# A nanobody against an HTH gntR-type domain-containing protein

The starting design is a nanobody (VHH) that rests all three of its CDR loops on a mostly helical surface of its target, an HTH gntR-type domain-containing protein.

Target sequence: MIRRSTLRSQIASALRDEILAGRLATGRPFTVKEIAEQYGVSATPVREALVDLAAQGLLDIEQHRGFRVREYTLQDYREMCDARRLVVDSLFRDDGPGPRSGADAGAGSGSEAGDDAGGAAGAGSSGGARTGPLSAVDPAALASVRRRADAAQRAARAGDLDVLIAYDLRFWRELSGLLGNSHICDFLDRLRVQCWVYAVPQLRARPRLCGRLWAGHGALLDAVEAGDGAAAREIIASYDAHALAQVEEAAGEVRGRPDEGPEGP

Starting design: QGQLVESGGGLVQPGGSLRLSCADAGDSFRFSALAWYRQAPGKERELVARIYTLGNTNYADFVKGRFTISRDNAKSTLYLQMNSLKPEDTAMYYCARQGLGPGGYEYWGQGTRVTVSA

The two are predicted to dock like this:
């Protein structure tokens, strides 16, 4: 893959990660000058990167040439999740698109090899042959998706939101890239990023995340490899319901409940 | 080939201090999240501290304010100032750099040893 890794694109990528992790303060504008000073670069590529991120729905442009992390509403979140679910569910219908093969399917696959310090490599859900929609795809691409799933699950169980978001986004982009066309993959990736922009501030405001983050990535991949579309759909529905419940609970706690403090063990 | 080189480890008494450094020859230092990890004999590697591209930091609970992570983008160097060292801090310390875009830490140094004993 030939990639033009301009200064603009490097800045955009770094800022996107900061936005997704909630490390840029919401509710306070920031300027091109502030970002340029922090990165030690000139203003022009910073401005270009910020405009790119605004076009992706991550930032709003303020009247005085500042930027602010875009604030979605809970209703926006519900609608974005509904749209995402509709498209993802179609990938597992009996008459859905077949798996992609060849070089075109690799556009969303990472070329980097993640190197986890932990030595535990889980066996797949079964020792049997791969069946279903993924049986025709490159085993290296499947191994990549499995690595993302394993890392996402570990981060979720540990309550490590920053690492979870990174691996969750990569898992879904790689999986959808193998199951659908590039336009579907791009659409789903954009929606999932926007959903995280809403959800992260809600989740980060909670006192403890261990046990609260969805960790079903491996089970989903197992179902897809087995060709069990019904199980895959059930797992995806569980993911969507879990995600929505978490953000609705946070919104309800702020608006309608007395301060109960954190849950005990 | 690895481009991360740690230094500054050594033997120190309990209550002492060390400053670890990690030099990065790569082009993308300023646009990467950076971390220190440690591994004691017979244990899994564990996070000590992270520093992100806009300066936010995150520390493991066991640090309890004793360590400070910092970065100098002009020198492409990551630091860990370690104060009030305890024997439990004895480990091999590794620096790590996250690649551009989503994903985990992809680049690791060879490590520098810290030993805390009377």
């Amino acid at each position: 893959m030939i990639r033009r890794s301009t200064l603009r694109s490097q800045i955009a990528s770094a800022l996107r990660d900061e936005i997704l992790a909630g490390r840029l303060a919401t509710g306070r504008p920031f300027t091109v000058k502030e970002i340029a000073e922090q990165y030690g670069v000139s203003a022009t590529p910073v401005r270009e990167a910020l405009v790119d991120l605004a076009a992706q729905g991550l930032l709003d442009i303020e009247q005085h040439r500042g930027f602010r992390v875009r604030e979605y509403t809970l209703q926006d979140y519900r609608e974005m999740c509904d749209a995402r679910r509709l498209v993802v569910d179609s990938l597992f219908r009996d008459d859905g698109p077949g798996p992609r093969s060849g070089a075109d399917a690799g556009a969303g696959s990472g070329s980097e090899a993640g190197d986890d310090a932990g030595g535990a490599a889980g066996a797949g859900s079964s020792g049997g042959a791969r069946t279903g929609p993924l049986s025709a795809v490159d085993p290296a691409a499947l191994a990549s998706v499995r690595r993302r799933a394993d890392a996402a699950q570990r981060a979720a169980r540990a309550g490590d939101l920053d690492v979870l978001i990174a691996y969750d986004l990569r898992f879904w982009r790689e999986l959808s890239g193998l199951l659908g066309n590039s336009h579907i993959c791009d659409f789903l990736d954009r929606l999932r990023v926007q959903c995280w922009v809403y959800a992260v501030p809600q989740l980060r405001a909670r006192p403890r995340l261990c046990g609260r983050l969805w960790a079903g990535h491996g089970a989903l991949l197992d179902a897809v490899e087995a060709g069990d579309g019904a199980a895959a759909r059930e797992i995806i529905a569980s993911y969507d319901a879990h995600a929505l419940a978490q953000v609705e609970e946070a919104a309800g706690e702020v608006r309608g409940r007395p301060d109960e403090g954190p849950e005990g063990p | 080939q690895g481009q991360l080189v740690e230094s500054g480890g050594g033997l120190v008494q309990p209550g002492g201090s060390l400053r670890l450094s990690c030099a990065d020859a790569g082009d993308s230092f300023r646009f990467s999240a950076l971390a220190w990890y440690r591994q004691a004999p017979g244990k899994e590697r564990e996070l000590v501290a992270r520093i992100y591209t806009l300066g936010n930091t995150n520390y493991a609970d066991f640090v309890k304010g004793r360590f400070t992570i910092s970065r100098d983008n002009a020198k492409s160097t990551l630091y860990l100032q370690m104060n009030s060292l305890k024997p439990e801090d004895t480990a091999m310390y590794y620096c790590a750099r996250q690649g551009l875009g989503p994903g985990g830490y992809e680049y690791w140094g060879q490590g520098t040893r810290v030993t805390v004993s009377a």

Residues are numbered sequentially along each chain, not by an antibody scheme. All structures and changes in binding described here are computed, and none is confirmed by measurement.

In CDR1, F31 lies against target L7, Q10, I11, A14 and Y39, while R30 hydrogen-bonds to the target backbone. In CDR2, T53 and L54 meet target Y39, Y52 reaches target R23 and D162, and R50 forms a salt bridge with target D160. The CDR3 backbone hydrogen-bonds to target S13, Y167 and R170. Each variant is built on the working design, meaning the best so far, and compared with it.

## The aromatic residues and the CDR3 tip

S28R+Y52D changes a CDR1 serine that grazes target Q10 and the CDR2 tyrosine that lies on target R23 and hydrogen-bonds to D162. Under this pair, predicted binding is worse. R28 stays marginal, while D52 forms a salt bridge with target R23 but sits near the like charge of E18. The binder shifts, and R50 loses its salt bridge. Repulsion may offset the new ion pair, though the two substitutions cannot be separated here.

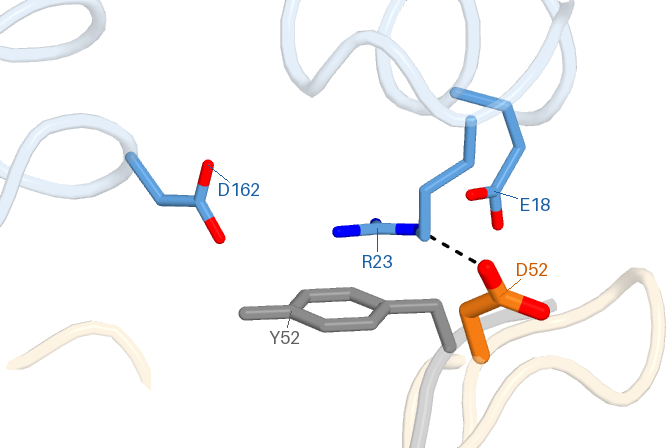
Y52D, with the old side chain in gray, the new one in orange, and target E18, R23 and D162 in blue. Throughout, dashed lines are the polar contacts of just the one model drawn; the text follows the consensus of the predictions, so the two can differ.

Y52L alone replaces the same ring and hydroxyl with an aliphatic side chain. Its computed effect on binding is negative. Leucine settles against target E18 and A21 instead of R23 and D162, and binder F31 loses contact with target A14. Hydrophobic packing alone seems unable to replace what tyrosine provides.

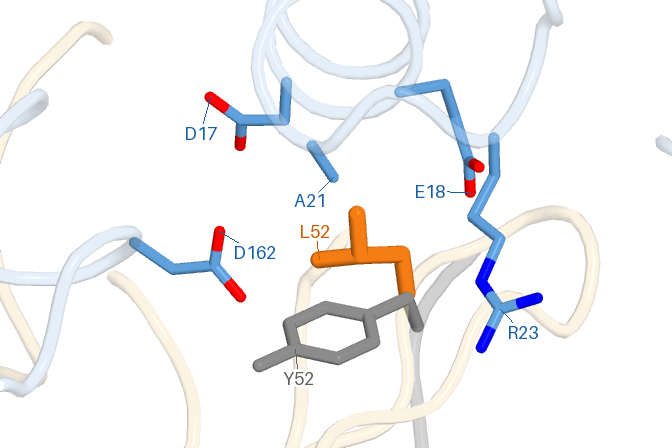
Y52L among target D17, E18, A21, R23 and D162.

Y52V+G101E alters that tyrosine together with a CDR3 glycine whose backbone hydrogen-bonds to target S13. Carrying both, the binder is predicted to interact far more weakly than the working design. No reliable pose emerges, so contacts cannot explain the result. Losing the tyrosine and crowding the loop are both plausible costs.

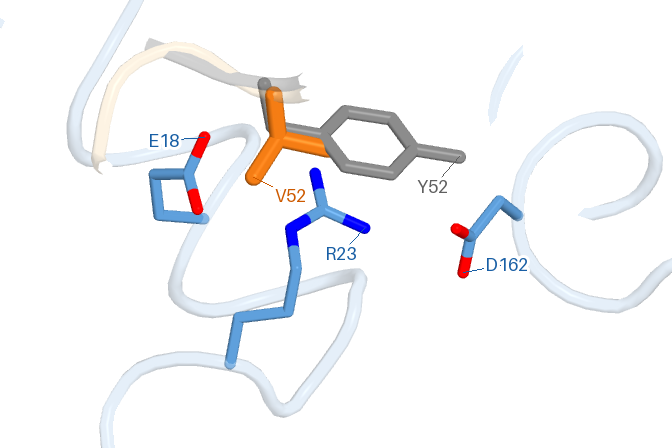
Y52V with target E18, R23 and D162.

F31W+G101K enlarges the CDR1 ring that sits among target L7, Q10, I11, A14 and Y39, and replaces the glycine beside target S13 with lysine. Calculations indicate that the pair strongly disfavors complex formation. Again the binder cannot be placed with confidence. Opposite charges at position 101 accompany similar losses, which hints at a need for glycine's size or flexibility, but tryptophan may also be too bulky.

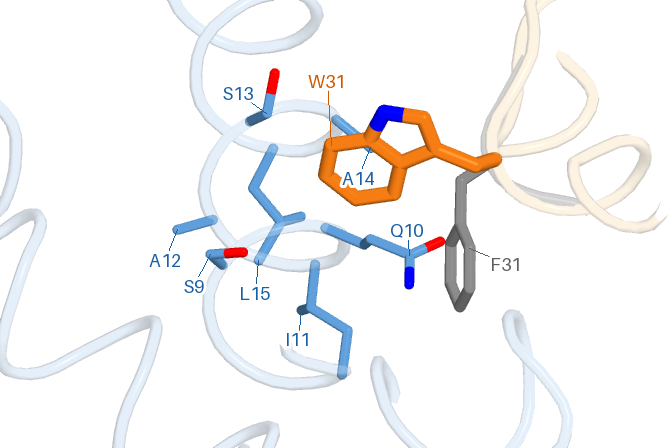
F31W laid onto the earlier design's pose, beside target Q10, I11, A14 and their neighbors.

## The flanks of CDR3

G99D adds a carboxylate at a glycine that has no lasting contact with the target. There is reason to expect that it makes binding stronger, and it enters the working design. The backbone of D99 hydrogen-bonds to target R170. The pose shifts, bringing binder Y52 against target A21 and giving T53 and L54 backbone hydrogen bonds to target E18. These gains apparently outweigh the nearby like charge of target D17 and the loss of bonds from R30 to target G40 and from P102 to target R170. The benefit may come from reseating the loops more than from the charge itself.

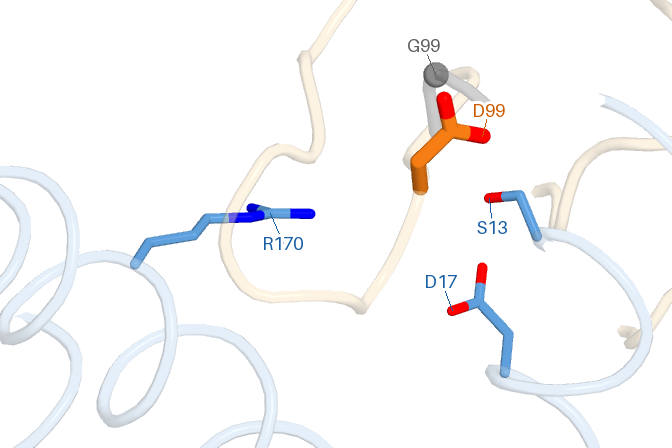
G99D near target S13, D17 and R170, with the old binder laid onto the new pose.

E106Y replaces a CDR3 glutamate that lies against target Y167 and hydrogen-bonds to it. In this binder, the substitution does not appreciably alter predicted binding, and E106 stays. In a shifted pose, the tyrosine rests on target V163 and A166, while binder L100 trades target D17 and A166 for S13. One set of contacts seems to replace another of similar worth.

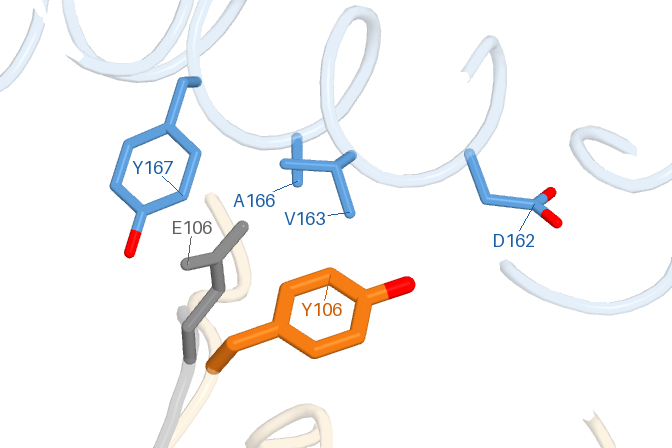
E106Y near target D162, V163, A166 and Y167, with the old binder laid onto the new pose.

## CDR2 and its neighboring loops

D27E+T53M lengthens a CDR1 residue that brushes target R4 and replaces a CDR2 threonine that nestles against target A14 and Y39, hydrogen-bonding to E18 and Y39. Under these substitutions, modelled binding is far worse. There is no dependable pose to inspect. Methionine is longer and lacks threonine's hydroxyl, so it could disrupt this snug polar site, but D27E may also contribute.

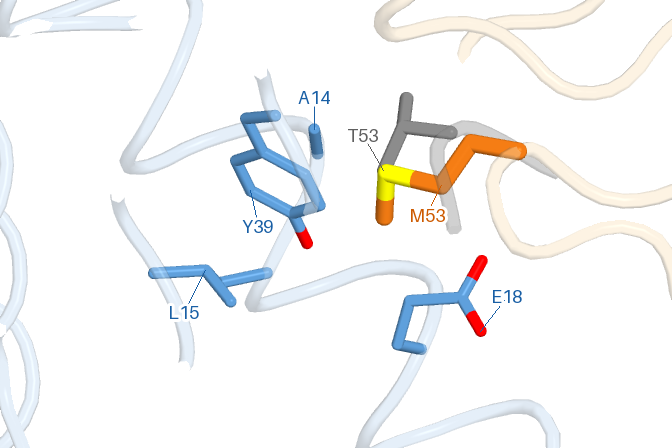
T53M with target A14, L15, E18 and Y39.

L54P+G101A changes a leucine that contacts target E18, Q38 and Y39, with a backbone hydrogen bond to E18, and the glycine whose backbone now bonds to target D17. The predicted effect on binding is strongly negative. P54 loses both the hydrogen bond and the contact with target Y39, as fits a compact residue with no backbone NH. A101 keeps its bond and touches target S13. The visible damage is at position 54, although every variant replacing G101 has also fared very poorly.

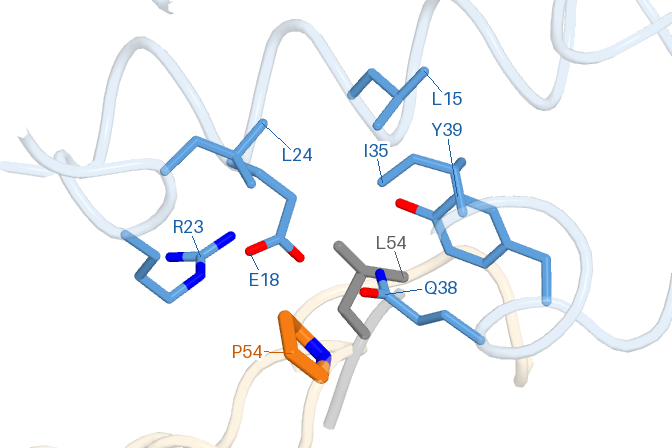
L54P among target E18, L24, I35, Q38 and Y39.

R50I removes a CDR2 arginine that now only skims target D162 and V163. Carrying it, the binder forms a computed interaction weaker than that of the working design. Isoleucine makes no persistent contact, and the pose shifts, undoing the CDR2 contacts with target A21 and E18 that arrived with G99D. Arginine may help orient the binder through attraction to the acidic target D160 and D162, even with little direct contact.

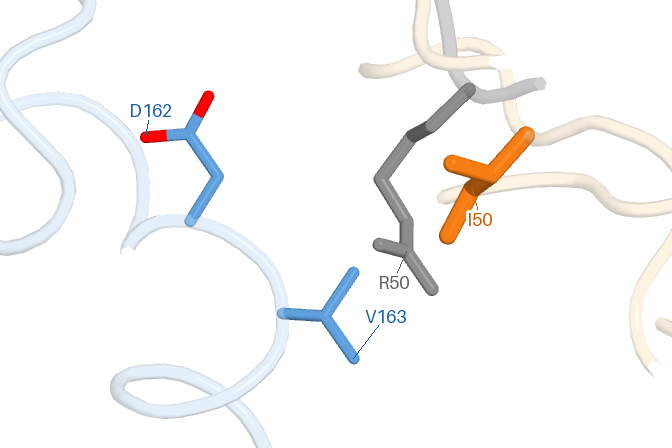
R50I near target D162 and V163.

A33T+N58R changes a CDR1 alanine with no regular target contact and a CDR2 asparagine at the fringe of target R23 and D162. Calculations indicate that the pair favors complex formation, and both are carried forward. T33 still makes no steady contact, while R58 lies against target R204 despite their shared charge. Arginines can stack their flat guanidinium groups, which may help here, but T33 could equally act by supporting the loops.

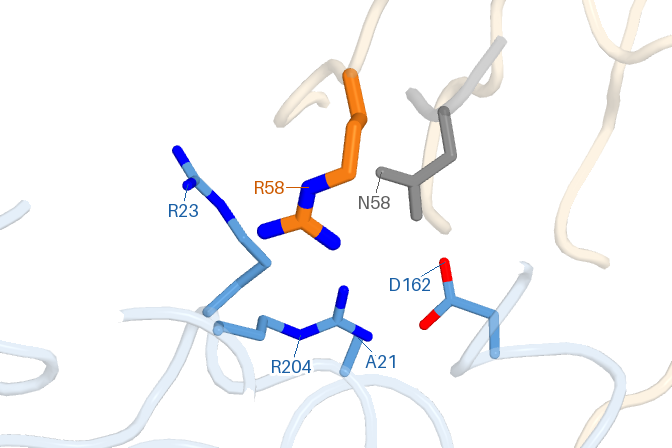
N58R with target A21, R23, D162 and R204.

R30S+N56S shortens a CDR1 arginine now loosely touching target Y39, G40 and V41, and a CDR2 asparagine resting on target R23. In this binder, the pair reduces predicted binding. S56 keeps that contact and adds a hydrogen bond to it, binder L54 reaches target I35, and S30 only grazes target Y39. The contacts do not readily explain the loss, though the long arginine may matter more than its light touch suggests.

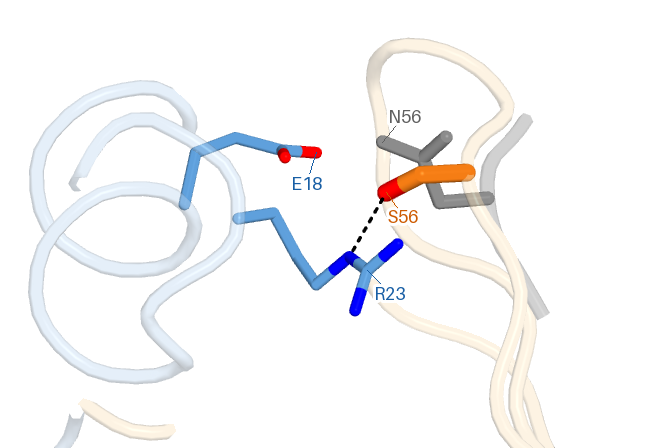
N56S beside target E18 and R23.

## The CDR3 turn and the CDR2 face

Y52F+G104Y removes the hydroxyl that bonds to target D162 and puts a ring on a CDR3 glycine whose backbone bonds to target R170. The pair is expected to make binding weaker. F52 keeps tyrosine's packing against target A21, R23 and D162, without the hydrogen bond. Y104 covers target A166, Y167 and R170 but lacks the backbone bond. Binder S28 gains a bond to target Q10, while framework Y37 loses one to target D160. The added contacts probably do not repay the lost polar ones.

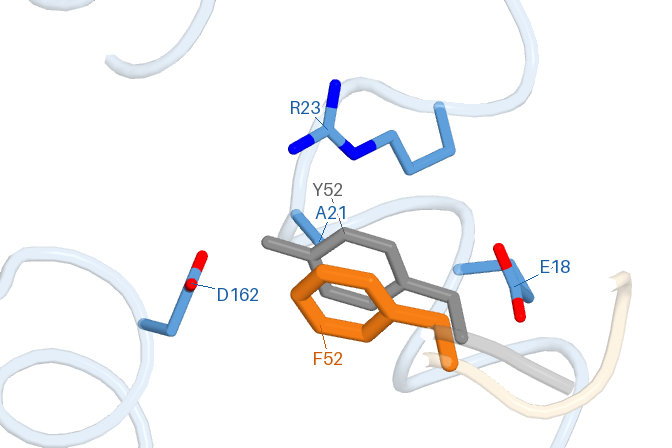
Y52F among target E18, A21, R23 and D162.

G103A adds a methyl group to a CDR3 glycine in faint contact with target R170. Under this substitution, predicted binding is essentially unaffected, and G103 stays. Alanine makes no sustained contact, although binder P102 gains a backbone bond to target R170 and L54 meets target I35. This position seems to have room for a small side chain.

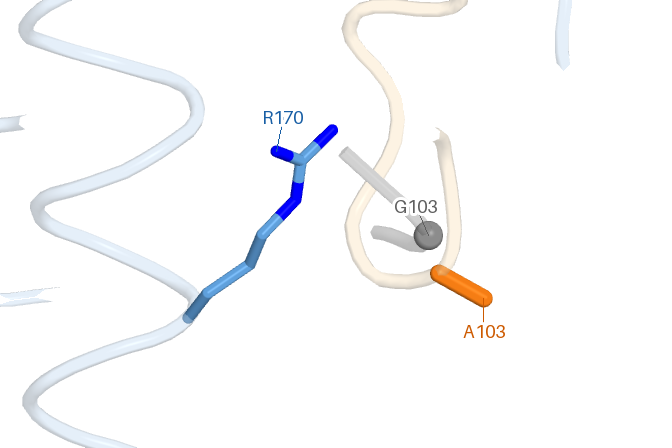
G103A near target R170.

N56G+P102V removes the CDR2 side chain resting on target R23 and replaces the CDR3 proline that lies against target R16. The computed effect on binding is positive, and both join the working design. G56 only brushes target R23, and V102 only brushes target S13 and R170. Binder L54 gains contact with target I35, while G104 loses its bond to target R170. Direct contacts explain little here. Both substitutions allow more backbone freedom, which may let the loops settle with less strain.

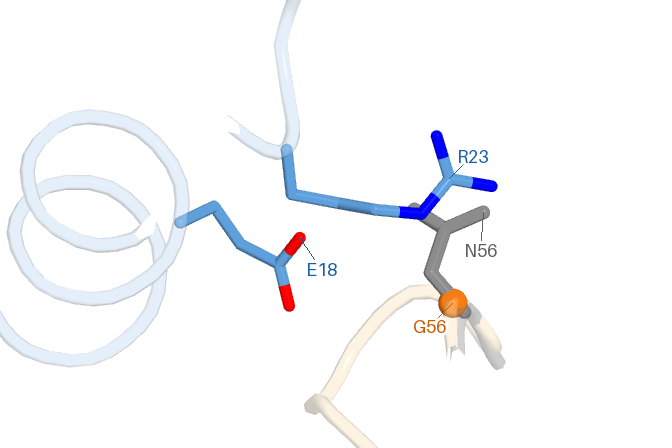
N56G beside target E18 and R23.

Y52D+G103A replaces the tyrosine, now against target A21 and D162 and still bonded to the latter, and a glycine that skirts target A166 and R170. Carrying both, the binder is predicted to interact far more weakly than the working design. D52 again pairs with target R23 close to the like charge of E18, and A103 touches target Y167. Binder Y37, R50 and R58 lose contacts with target D160, D162 and R204, respectively. Since G103A alone is neutral in the preceding working design, Y52D is the likelier cause.

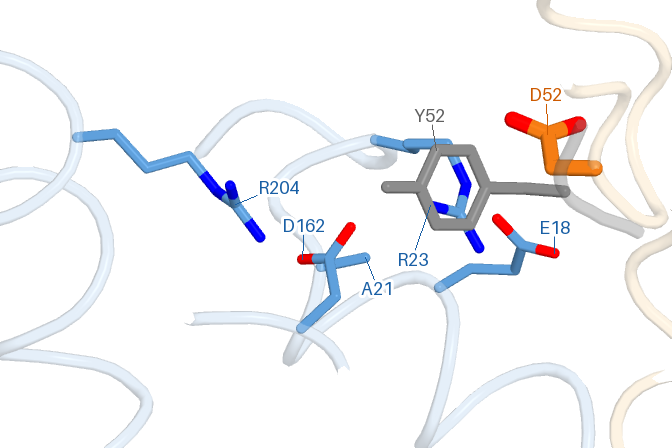
Y52D among target E18, A21, R23, D162 and R204.

## The whole interface

The best design carries A33T+N56G+N58R+G99D+P102V. Its predicted binding is far better than that of the starting design, and its interface is modelled with confidence.

Final design: QGQLVESGGGLVQPGGSLRLSCADAGDSFRFSTLAWYRQAPGKERELVARIYTLGGTRYADFVKGRFTISRDNAKSTLYLQMNSLKPEDTAMYYCARQDLGVGGYEYWGQGTRVTVSA

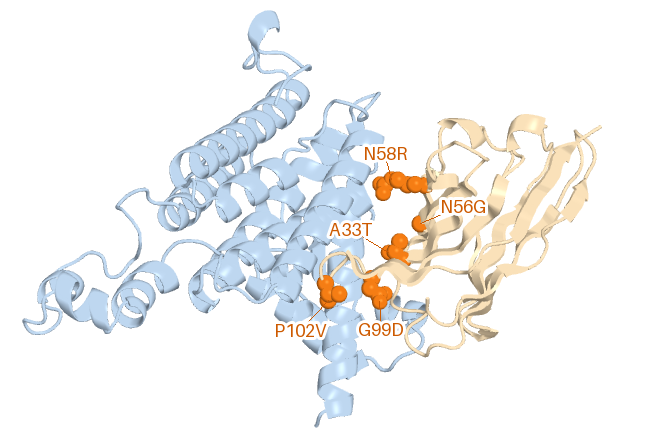
The final complex, with the target in pale blue, the binder in pale orange, and side chains that differ from the start as orange spheres.

The predictions favor a binder that covers the target's N-terminal helices with hydrophobic side chains: F31 against target L7, I11, A14 and Y39, and L54 against target L24, I35 and Y39. Beside them, the small, polar T53 hydrogen-bonds to target E18 and Y39. These three binder positions are varied only in pairs, so the case for each rests partly on its contacts.

At the acidic target D160 and D162, the predictions favor hydrogen-bond donors and positive charge: tyrosine at 52 and arginine at 50, supported by framework Y37. In CDR3 they favor aspartate at 99 and glycine at 101 and 104, where the backbone bonds to target D17 and Y167. Alanine at 103 and tyrosine at 106 are tolerated, while T33 with R58, and G56 with V102, are favored as pairs.

The predicted gains come from changing lightly engaged positions while preserving the central contacts. The calculations argue against replacing Y52, even to gain a salt bridge, and against trading R50 for a hydrophobic residue. Less directly, they disfavor enlarging F31 or T53, putting proline at 54, shortening R30 and N56 together to serine, and adding side chains at 101 or 104.